Q: How can an antibody grip a site that mixes exposed hydrophobic side chains with charged ones? The target is a DUF2288 domain-containing protein.

Target: MTDQTSTLYAKLLGETAQISWQELQPYFARGALLQVSAALDLVEAAQALAEDDRTKVAAWLGSGDLAKVDEARAEDFLARDPQLWAVVVAPWVLIQERGARTSSN

Starting Fv: VH: QVQLVQSGAEVKKPGSSVKVSCKASGGSFKFSAFHWVRQAPGQGLEYLGYIYPIDGDTNYNEKFKGRVTITADKSTSTAYMELSSLRSEDTAVYYCARAIPIPDDGYILYWGQGTMVTVSS VL: DVVMTQSPLSLPVTLGQPASISCRSSQSLEDIFGENELYWFQQRPGQSPRRLIYKASNRSSGVPDRFSGSGSGTDFTLKISRVEAEDVGVYYCMQGSEFRLTFGQGTKLEIK

A model of the two together, with the target as the first chain:
């Protein structure tokens, strides 16, 4: 018997893709981008949003592990053009930079 | 420092068209949304539509049934609204409003000064 | 479209007395962050609208503290604790939860 949560994780993992900042700019303009810190699993964050797990989401918003992308971050992405990964949980696009500076410091 | 300056007042005959400009300064033009809203004399605010200059996406209020066209020119930082087949009931002040996504402050909606369009029959 | 309904539409108030304006939305304006995408604007005679309150309860810079916003979900209120002569004008609620913005009908505040 297959767990629905396990199936959802696999689906979201398969929908996770590498993406450029240029391709993300329309979603930034709409306020749809959520940045996931390097400390979290991007797909786990996506699953929590898709399952409406308010406890996990609230905890991550409070810790800063999940946050809206602001203009300063958008300018940083434009300047550095880093490797970004994305998964969609409508209306949101969750993004994560692999090898982010906070994990290396 | 965000500023929106609209083109001047216009007097039009029924059946003609009007194109109102909205020049933006400050902030990033391409990442803003530009909304157009009108207000007939003594009436409330009526929504016309939006554009996102980054990808040219537009959405229009169905009430206008293809009479409204909203465009943006990134090179001049200017948004435009064109209303065709004008009627006397299109007499109103037309506002552009700029939304800038700021996570902590929500959408900051900056308003232009308005453009009076008078359609006299 | 999200329908925004204001009441009252006409609000005569004695100087120095409180005023209260109600706004109801046809659907919840609360996002996943627990914030409500509800905005209050003031339009003084002959002027463009200006933002008073953002995200239901936050005063914009330069807005006097006699203005306050409250509410969540579908029910919101703008209050003026002591109405002054400069408060004359029309007040609008607006939802920002969807890209196509929608406005309440407006509440005309007048000194009686």
């Amino acid at each position: 018997m297959t767990d629905q949560t396990s199936t959802l994780y696999a689906k979201l993992l398969g929908e996770t893709a590498q993406i450029s900042w240029q391709e993300l700019q329309p979603y930034f303009a709409r306020g749809a981008l959520l940045q996931v810190s390097a400390a979290l699993d991007l797909v786990e964050a996506a699953q929590a949003l898709a399952e409406d797990d308010r406890t996990k989401v609230a905890a991550w918003l409070g810790s800063g592990d999940l946050a809206k992308v602001d203009e300063a971050r958008a300018e940083d992405f434009l300047a550095r053009d880093p490797q970004l990964w994305a998964v969609v949980v409508a209306p949101w696009v969750l993004i994560q930079e692999r090898g982010a500076r906070t994990s290396s410091n | 420092q965000v500023q929106l300056v609209q083109s001047g007042a216009e007097v039009k005959k029924p059946g003609s068209s009007v194109k109102v400009s909205c020049k933006a300064s400050g902030g990033s033009f391409k990442f803003s949304a530009f909304h157009w809203v009108r207000q007939a004399p003594g009436q409330g605010l009526e929504y016309l539509g939006y554009i996102y200059p980054i990808d040219g996406d537009t959405n229009y209020n169905e009430k206008f049934k293809g009479r409204v066209t909203i465009t943006a020119d990134k090179s001049t930082s200017t948004a435009y609204m064109e209303l065709s087949s004008l009627r006397s009931e299109d007499t109103a002040v037309y506002y552009c409003a700029r939304a800038i996504p700021i996570p902590d402050d929500g959408y900051i909606l900056y308003w232009g000064q308005g453009t009076m369009v008078t359609v006299s029959s | 479209d999200v329908v925004m309904t204001q009441s009252p539409l006409s609000l005569p108030v004695t100087l120095g007395q409180p005023a209260s304006i109600s706004c109801r939305s046809s659907q919840s304006l609360e996002d996943i962050f627990g914030e409500n995408e509800l905005y209050w604007f003031q339009q003084r005679p002959g002027q463009s609208p200006r933002r008073l309150i953002y995200k239901a309860s936050n005063r914009s810079s330069g807005v006097p503290d006699r203005f306050s916003g409250s509410g969540s979900g579908t029910d919101f209120t703008l209050k003026i604790s002591r109405v002054e002569a400069e408060d004359v004008g029309v007040y609008y609620c607006m939802q920002g939860s969807e890209f196509r913005l929608t406005f309440g009908q407006g509440t005309k505040l007048e000194i009686k």

A: It has to cover the greasy surface while giving any buried charge a partner. All structures and binding outcomes here are predictions, unsupported by experiment. Numbering is sequential along each chain; antibody residues carry VH or VL, and the rest are the target's.

Q: Is predicted binding lower or higher with tryptophan in place of VH Pro103?

A: Essentially the same. This CDR-H3 position trades Lys68 and Asp70 for Phe28 and Glu71, apparently an even exchange. The starting design remains the template, the best so far, on which each step builds.

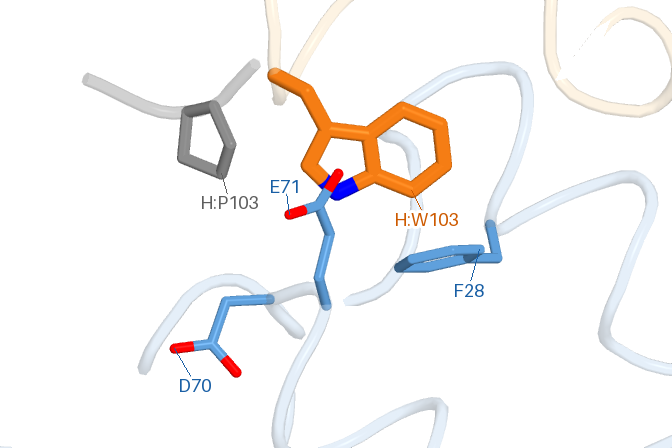
Tryptophan (orange) in place of VH Pro103 (gray), with target Phe28, Asp70 and Glu71 in blue. The close-ups each come from a single predicted structure, whose polar contacts are dashed; a bond that most other predictions lack is treated as absent in the text.

Q: Gain, loss or no change from phenylalanine in place of VH Tyr52?

A: A predicted gain, making this the template. Both rings lie against Ala29 and Arg30 from CDR-H2, while VH Asp55 loses its contact with Pro26. Removing the hydroxyl may spare the cost of burying a polar group.

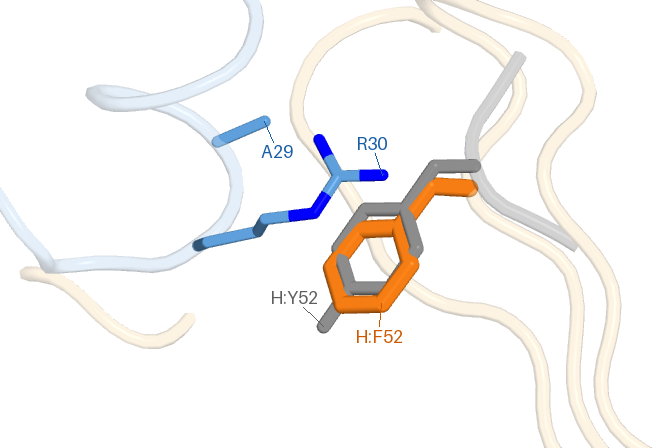
Phenylalanine in place of VH Tyr52, with Ala29 and Arg30.

Q: Does threonine in place of VH Ser28 weaken or strengthen binding?

A: Neither; the prediction is steady, so serine stays. It has no lasting contact from CDR-H1, and threonine only grazes Glu71, though VH Pro101 picks up Phe28.

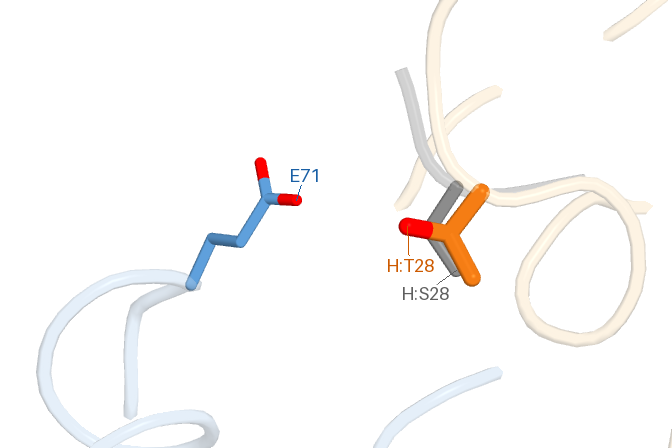
Threonine in place of VH Ser28, with Glu71.

Q: I need a binder at least as good as the template. Do I get one with tyrosine in place of VH Phe52, asparagine of VH Asp57, tyrosine of VH Pro101 and glycine of VL Ile32?

A: No, it is predicted to fall far short, with no reliable placement on the target. The mutations remove a charge paired with Arg30 and the side chain covering Trp92; either could matter.

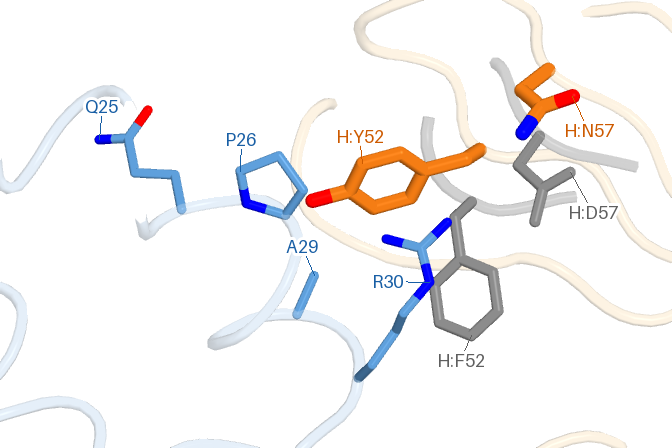
Tyrosine at VH 52 and asparagine at VH 57, overlaid on the template near Ala29 and Arg30.

Q: Does valine in place of VH Ile102 help or hurt?

A: Neither, as modelled, and isoleucine stays. The shorter CDR-H3 side chain lets go of Asp70, suggesting that contact contributes little.

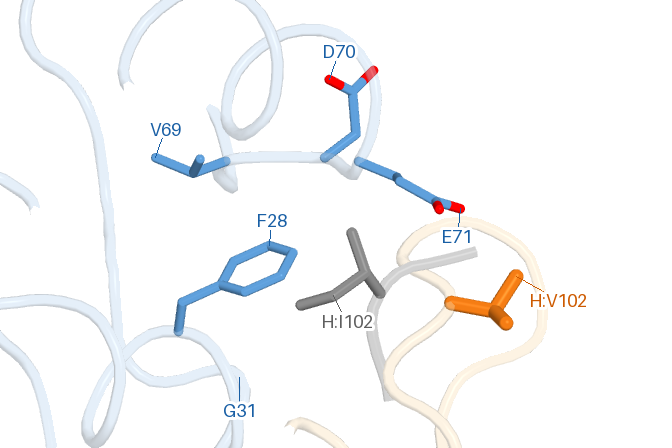
Valine in place of VH Ile102, with Phe28, Asp70 and Glu71.

Q: Is binding lower or higher with arginine in place of VL Phe99?

A: Far lower, by prediction. The CDR-L3 ring rests on Arg30. Arginine still reaches it but sets two positive charges side by side, so repulsion is the likely cause.

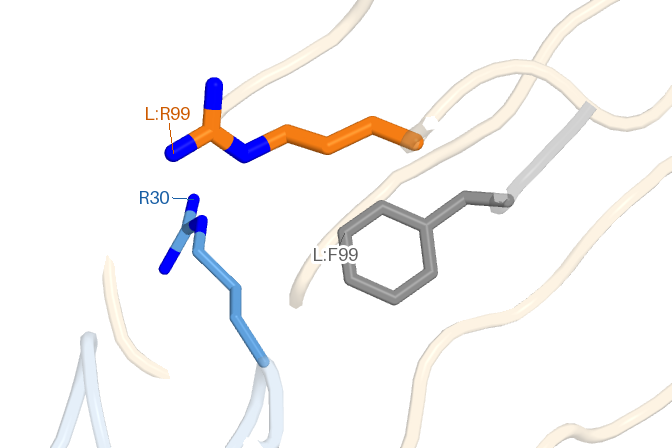
Arginine in place of VL Phe99, with Arg30.

Q: Gain, loss or no change from tyrosine in place of VH Phe52, glycine of VH Ala99, leucine of VH Ile100 and glycine of VH Ile102?

A: A large predicted loss. Tyrosine keeps the ring's contacts, and VH 99 and 100 still have no steady ones, but VH 102 leaves Asp70 and the antibody shifts. Two glycines may loosen CDR-H3.

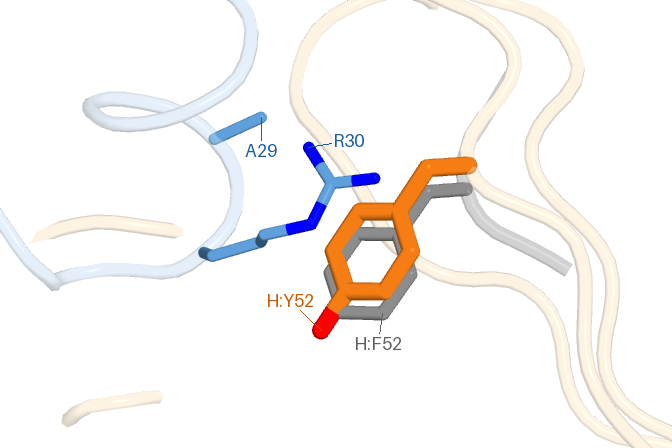
Tyrosine in place of VH Phe52, with Ala29 and Arg30.

Q: Does binding weaken or strengthen with serine in place of VH Phe52, arginine of VH Asp55, phenylalanine of VL Asp31 and leucine of VL Phe99?

A: Predicted binding weakens sharply, and no dependable complex emerges. Two rings that flank Arg30 are gone and a salt-bridge partner turns positive, plausibly making its surroundings hostile.

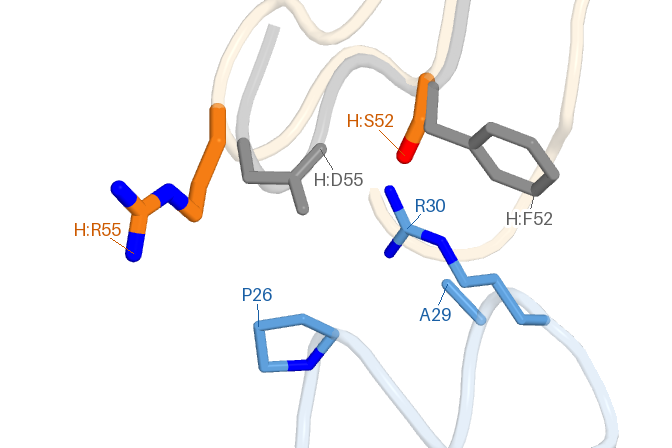
Arginine at VH 55 and serine at VH 52, overlaid on the template near Pro26, Ala29 and Arg30.

Q: Can I match the template with tyrosine in place of VH Phe52, lysine of VH Pro101, threonine of VH Ile102 and phenylalanine of VH Ile108?

A: No, the prediction is far below it. CDR-H3 gives up its packing against Ala29 and Asp70, and the lysine brushes Arg30, perhaps unfavorably. No single mutation can be blamed.

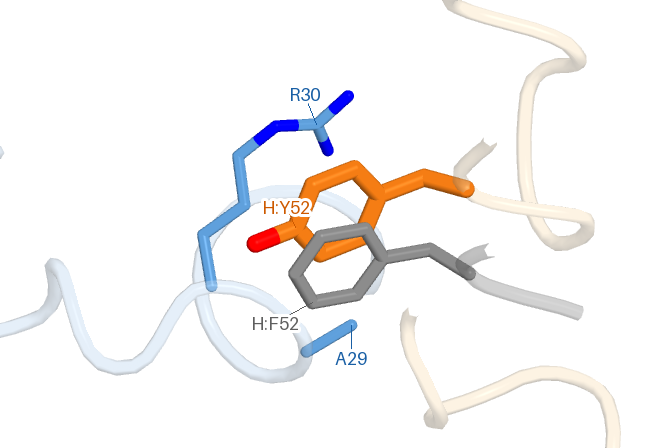
Tyrosine in place of VH Phe52, beside Ala29 and Arg30.

Q: Does it help or hurt to put tyrosine in place of VH Phe52, alanine of VH Ile54, leucine of VH Pro101 and aspartate of VL Glu30?

A: It hurts the prediction badly, leaving the binding mode uncertain. VH Ile54 covers Gln25 and Pro26 from CDR-H2; alanine is probably too small for that, though its effect isn't isolated.

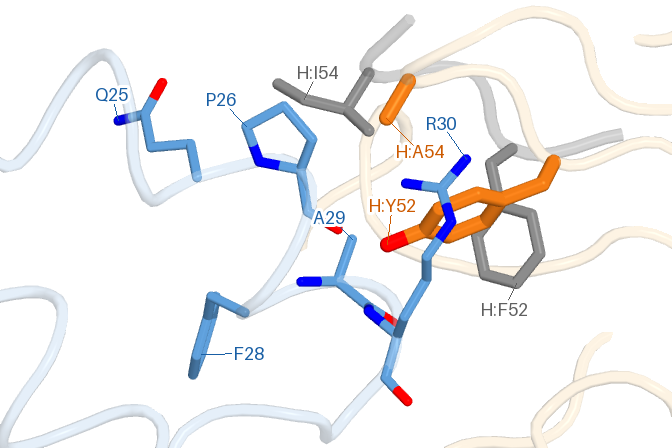
Tyrosine at VH 52 and alanine at VH 54, overlaid on the template near Gln25, Pro26 and Arg30.

Q: Is binding lower or higher with asparagine in place of VH Asp55?

A: Much lower in the model, with no convincing placement. This CDR-H2 aspartate forms a salt bridge with Arg30. Asparagine is similar in size but neutral, which points to the charge as important.

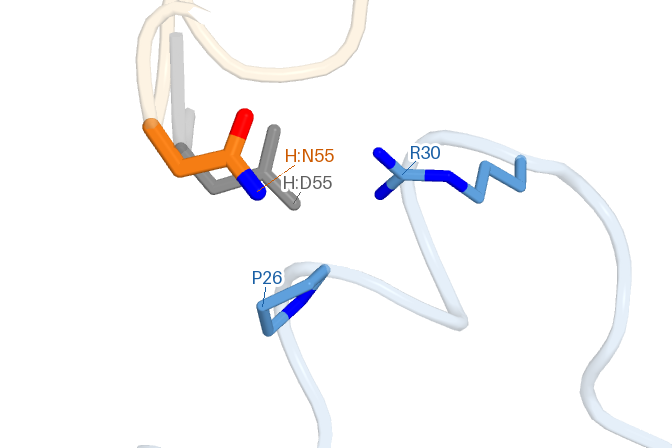
Asparagine in place of VH Asp55, overlaid on the template near Pro26 and Arg30.

Q: Gain, loss or no change from leucine in place of VL Ile32?

A: No predicted change, so the template stands. Either isomer gives CDR-L1 a hydrophobic contact with Trp92. Added CDR-H3 contacts with Phe28 and Gly31 bring no evident benefit.

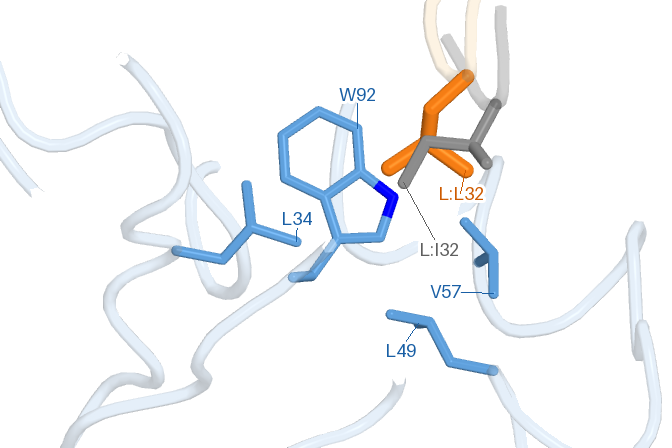
Leucine in place of VL Ile32, with Leu34, Leu49 and Trp92.

Q: Is the template at least equalled with threonine in place of VH Ser28, isoleucine of VH Pro101, alanine of VH Pro103 and aspartate of VL Glu35?

A: Yes, it is predicted to be surpassed, and all four mutations enter the template. Where VH Pro101 meets Ala29, isoleucine lies against Arg30, possibly along its hydrocarbon stem. The other three make no steady contact, but could matter too, since removing prolines can reshape a loop.

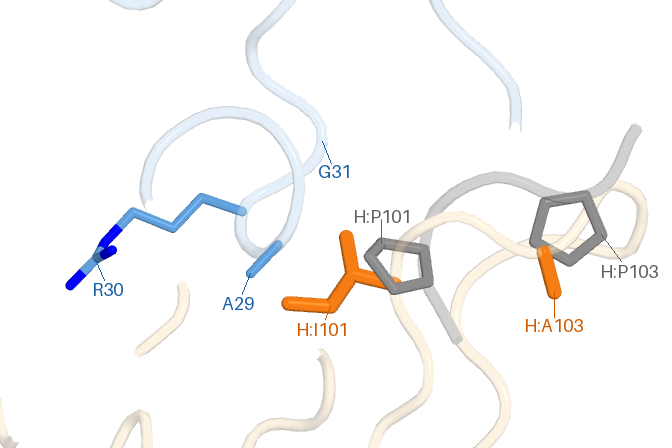
Isoleucine at VH 101 and alanine at VH 103, with Ala29, Arg30 and Gly31.

Q: Does binding weaken or strengthen with leucine in place of VH Asp55, serine of VH Asp57, aspartate of VH Ile101 and leucine of VL Phe33?

A: It is expected to weaken greatly; no trustworthy arrangement appears. Both acids bridging Arg30 are removed, as is the CDR-L1 ring nestled among Leu34, Leu61, Lys68 and Trp92. Their shares can't be separated.

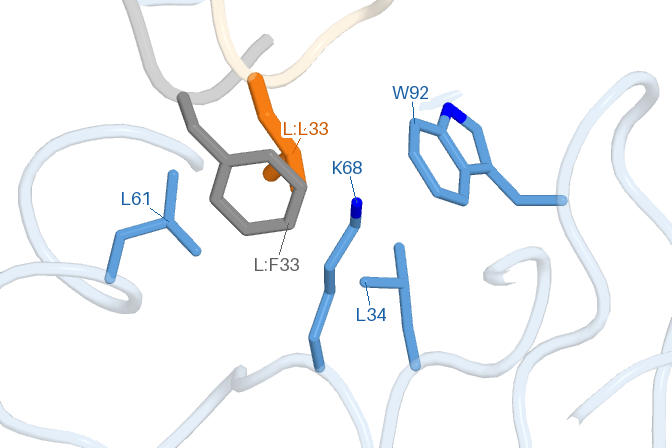
Leucine in place of VL Phe33, with Leu34, Leu61, Lys68 and Trp92.

Q: Does it help or hurt to have proline in place of VH Phe31, tyrosine of VH Asp55, methionine of VH Ile102 and leucine of VL Ile32?

A: It hurts predicted binding severely. The antibody docks differently, with tyrosine hydrogen-bonding to Gln25 and leucine moving to Tyr27. These contacts apparently cannot replace an Arg30 salt bridge and the CDR-H1 ring's packing against Gln25 and Phe28.

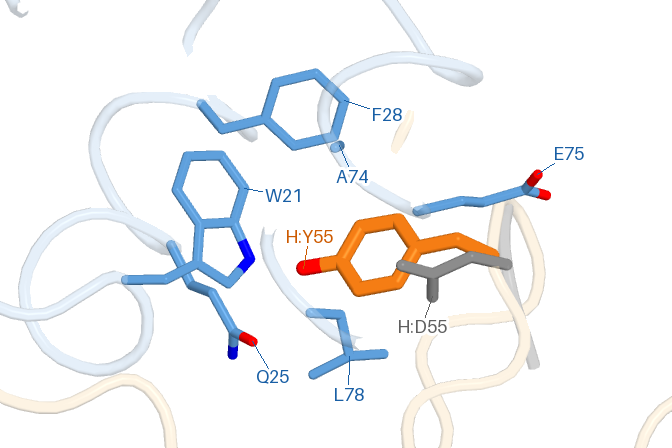
Tyrosine in place of VH Asp55, with Gln25, Phe28, Ala74, Glu75 and Leu78.

Q: Is binding lower or higher with alanine in place of VH Ile54, asparagine of VH Asp55, serine of VH Ile102 and aspartate of VH Tyr107?

A: Far lower as computed, without a credible docked position. The asparagine, already damaging alone, may suffice. This step also shortens VH Ile54 and VH Ile102, which in this template leans on Phe28 and Glu71.

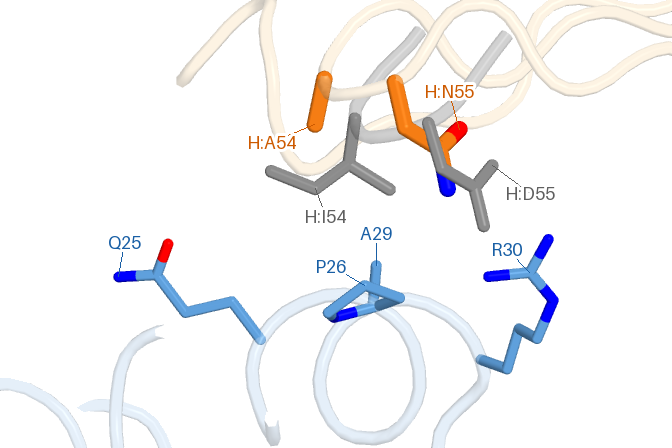
Alanine at VH 54 and asparagine at VH 55, overlaid on the template near Gln25, Pro26 and Arg30.

Q: Gain, loss or no change from glutamate in place of VH Asp55?

A: A large predicted loss, with the placement again in doubt. The charge survives, so the extra methylene probably spoils the fit that aspartate finds with Pro26 and Arg30.

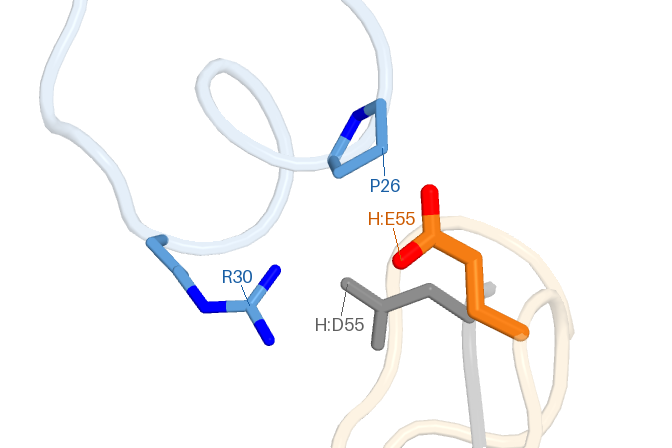
Glutamate in place of VH Asp55, overlaid on the template near Pro26 and Arg30.

Q: Does binding weaken or strengthen with tyrosine in place of VH Phe52, leucine of VH Ile101, serine of VH Ile102 and glycine of VL Ile32?

A: Modelled binding weakens greatly. The antibody slides, both CDR-H3 residues merely skim the target, and glycine releases Trp92. New hydrogen bonds from VH Thr28 to Glu71 and Glu75 seem not to repay the lost packing.

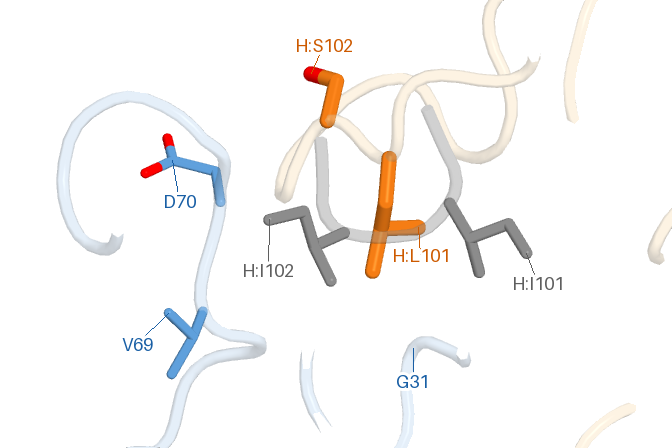
Leucine at VH 101 and serine at VH 102, with Gly31, Val69 and Asp70.

Q: Which design comes out best?

A: The one carrying VH Thr28, VH Phe52, VH Ile101, VH Ala103 and VL Asp35. It is predicted to bind far better than the start, with a confidently modelled interface.

Its sequence: VH: QVQLVQSGAEVKKPGSSVKVSCKASGGTFKFSAFHWVRQAPGQGLEYLGYIFPIDGDTNYNEKFKGRVTITADKSTSTAYMELSSLRSEDTAVYYCARAIIIADDGYILYWGQGTMVTVSS VL: DVVMTQSPLSLPVTLGQPASISCRSSQSLEDIFGDNELYWFQQRPGQSPRRLIYKASNRSSGVPDRFSGSGSGTDFTLKISRVEAEDVGVYYCMQGSEFRLTFGQGTKLEIK

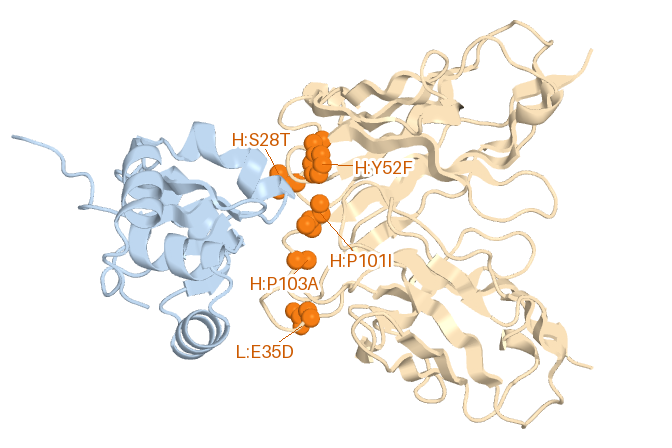
The final complex, target pale blue and antibody pale orange, with mutated side chains as orange spheres.

Q: What does this target want from a binder?

A: The predictions favor surrounding Arg30, with salt bridges from VH Asp55 and VH Asp57 and nonpolar packing from VH Phe52, VH Ile101 and VL Phe99. Single mutations support aspartate specifically at VH 55, and phenylalanine over tyrosine at VH 52.

Hydrophobic side chains cover the rest, though their individual worth is less certain. VH Phe31, VH Ile54 and VH Ile102 span Gln25, Pro26 and Phe28, while VL Phe33 and either isoleucine or leucine at VL 32 occupy the Trp92 patch. The predictions disfavor positive charge near Arg30, neutralizing or lengthening VH Asp55, and combinations that cut packing residues down to glycine, alanine or serine.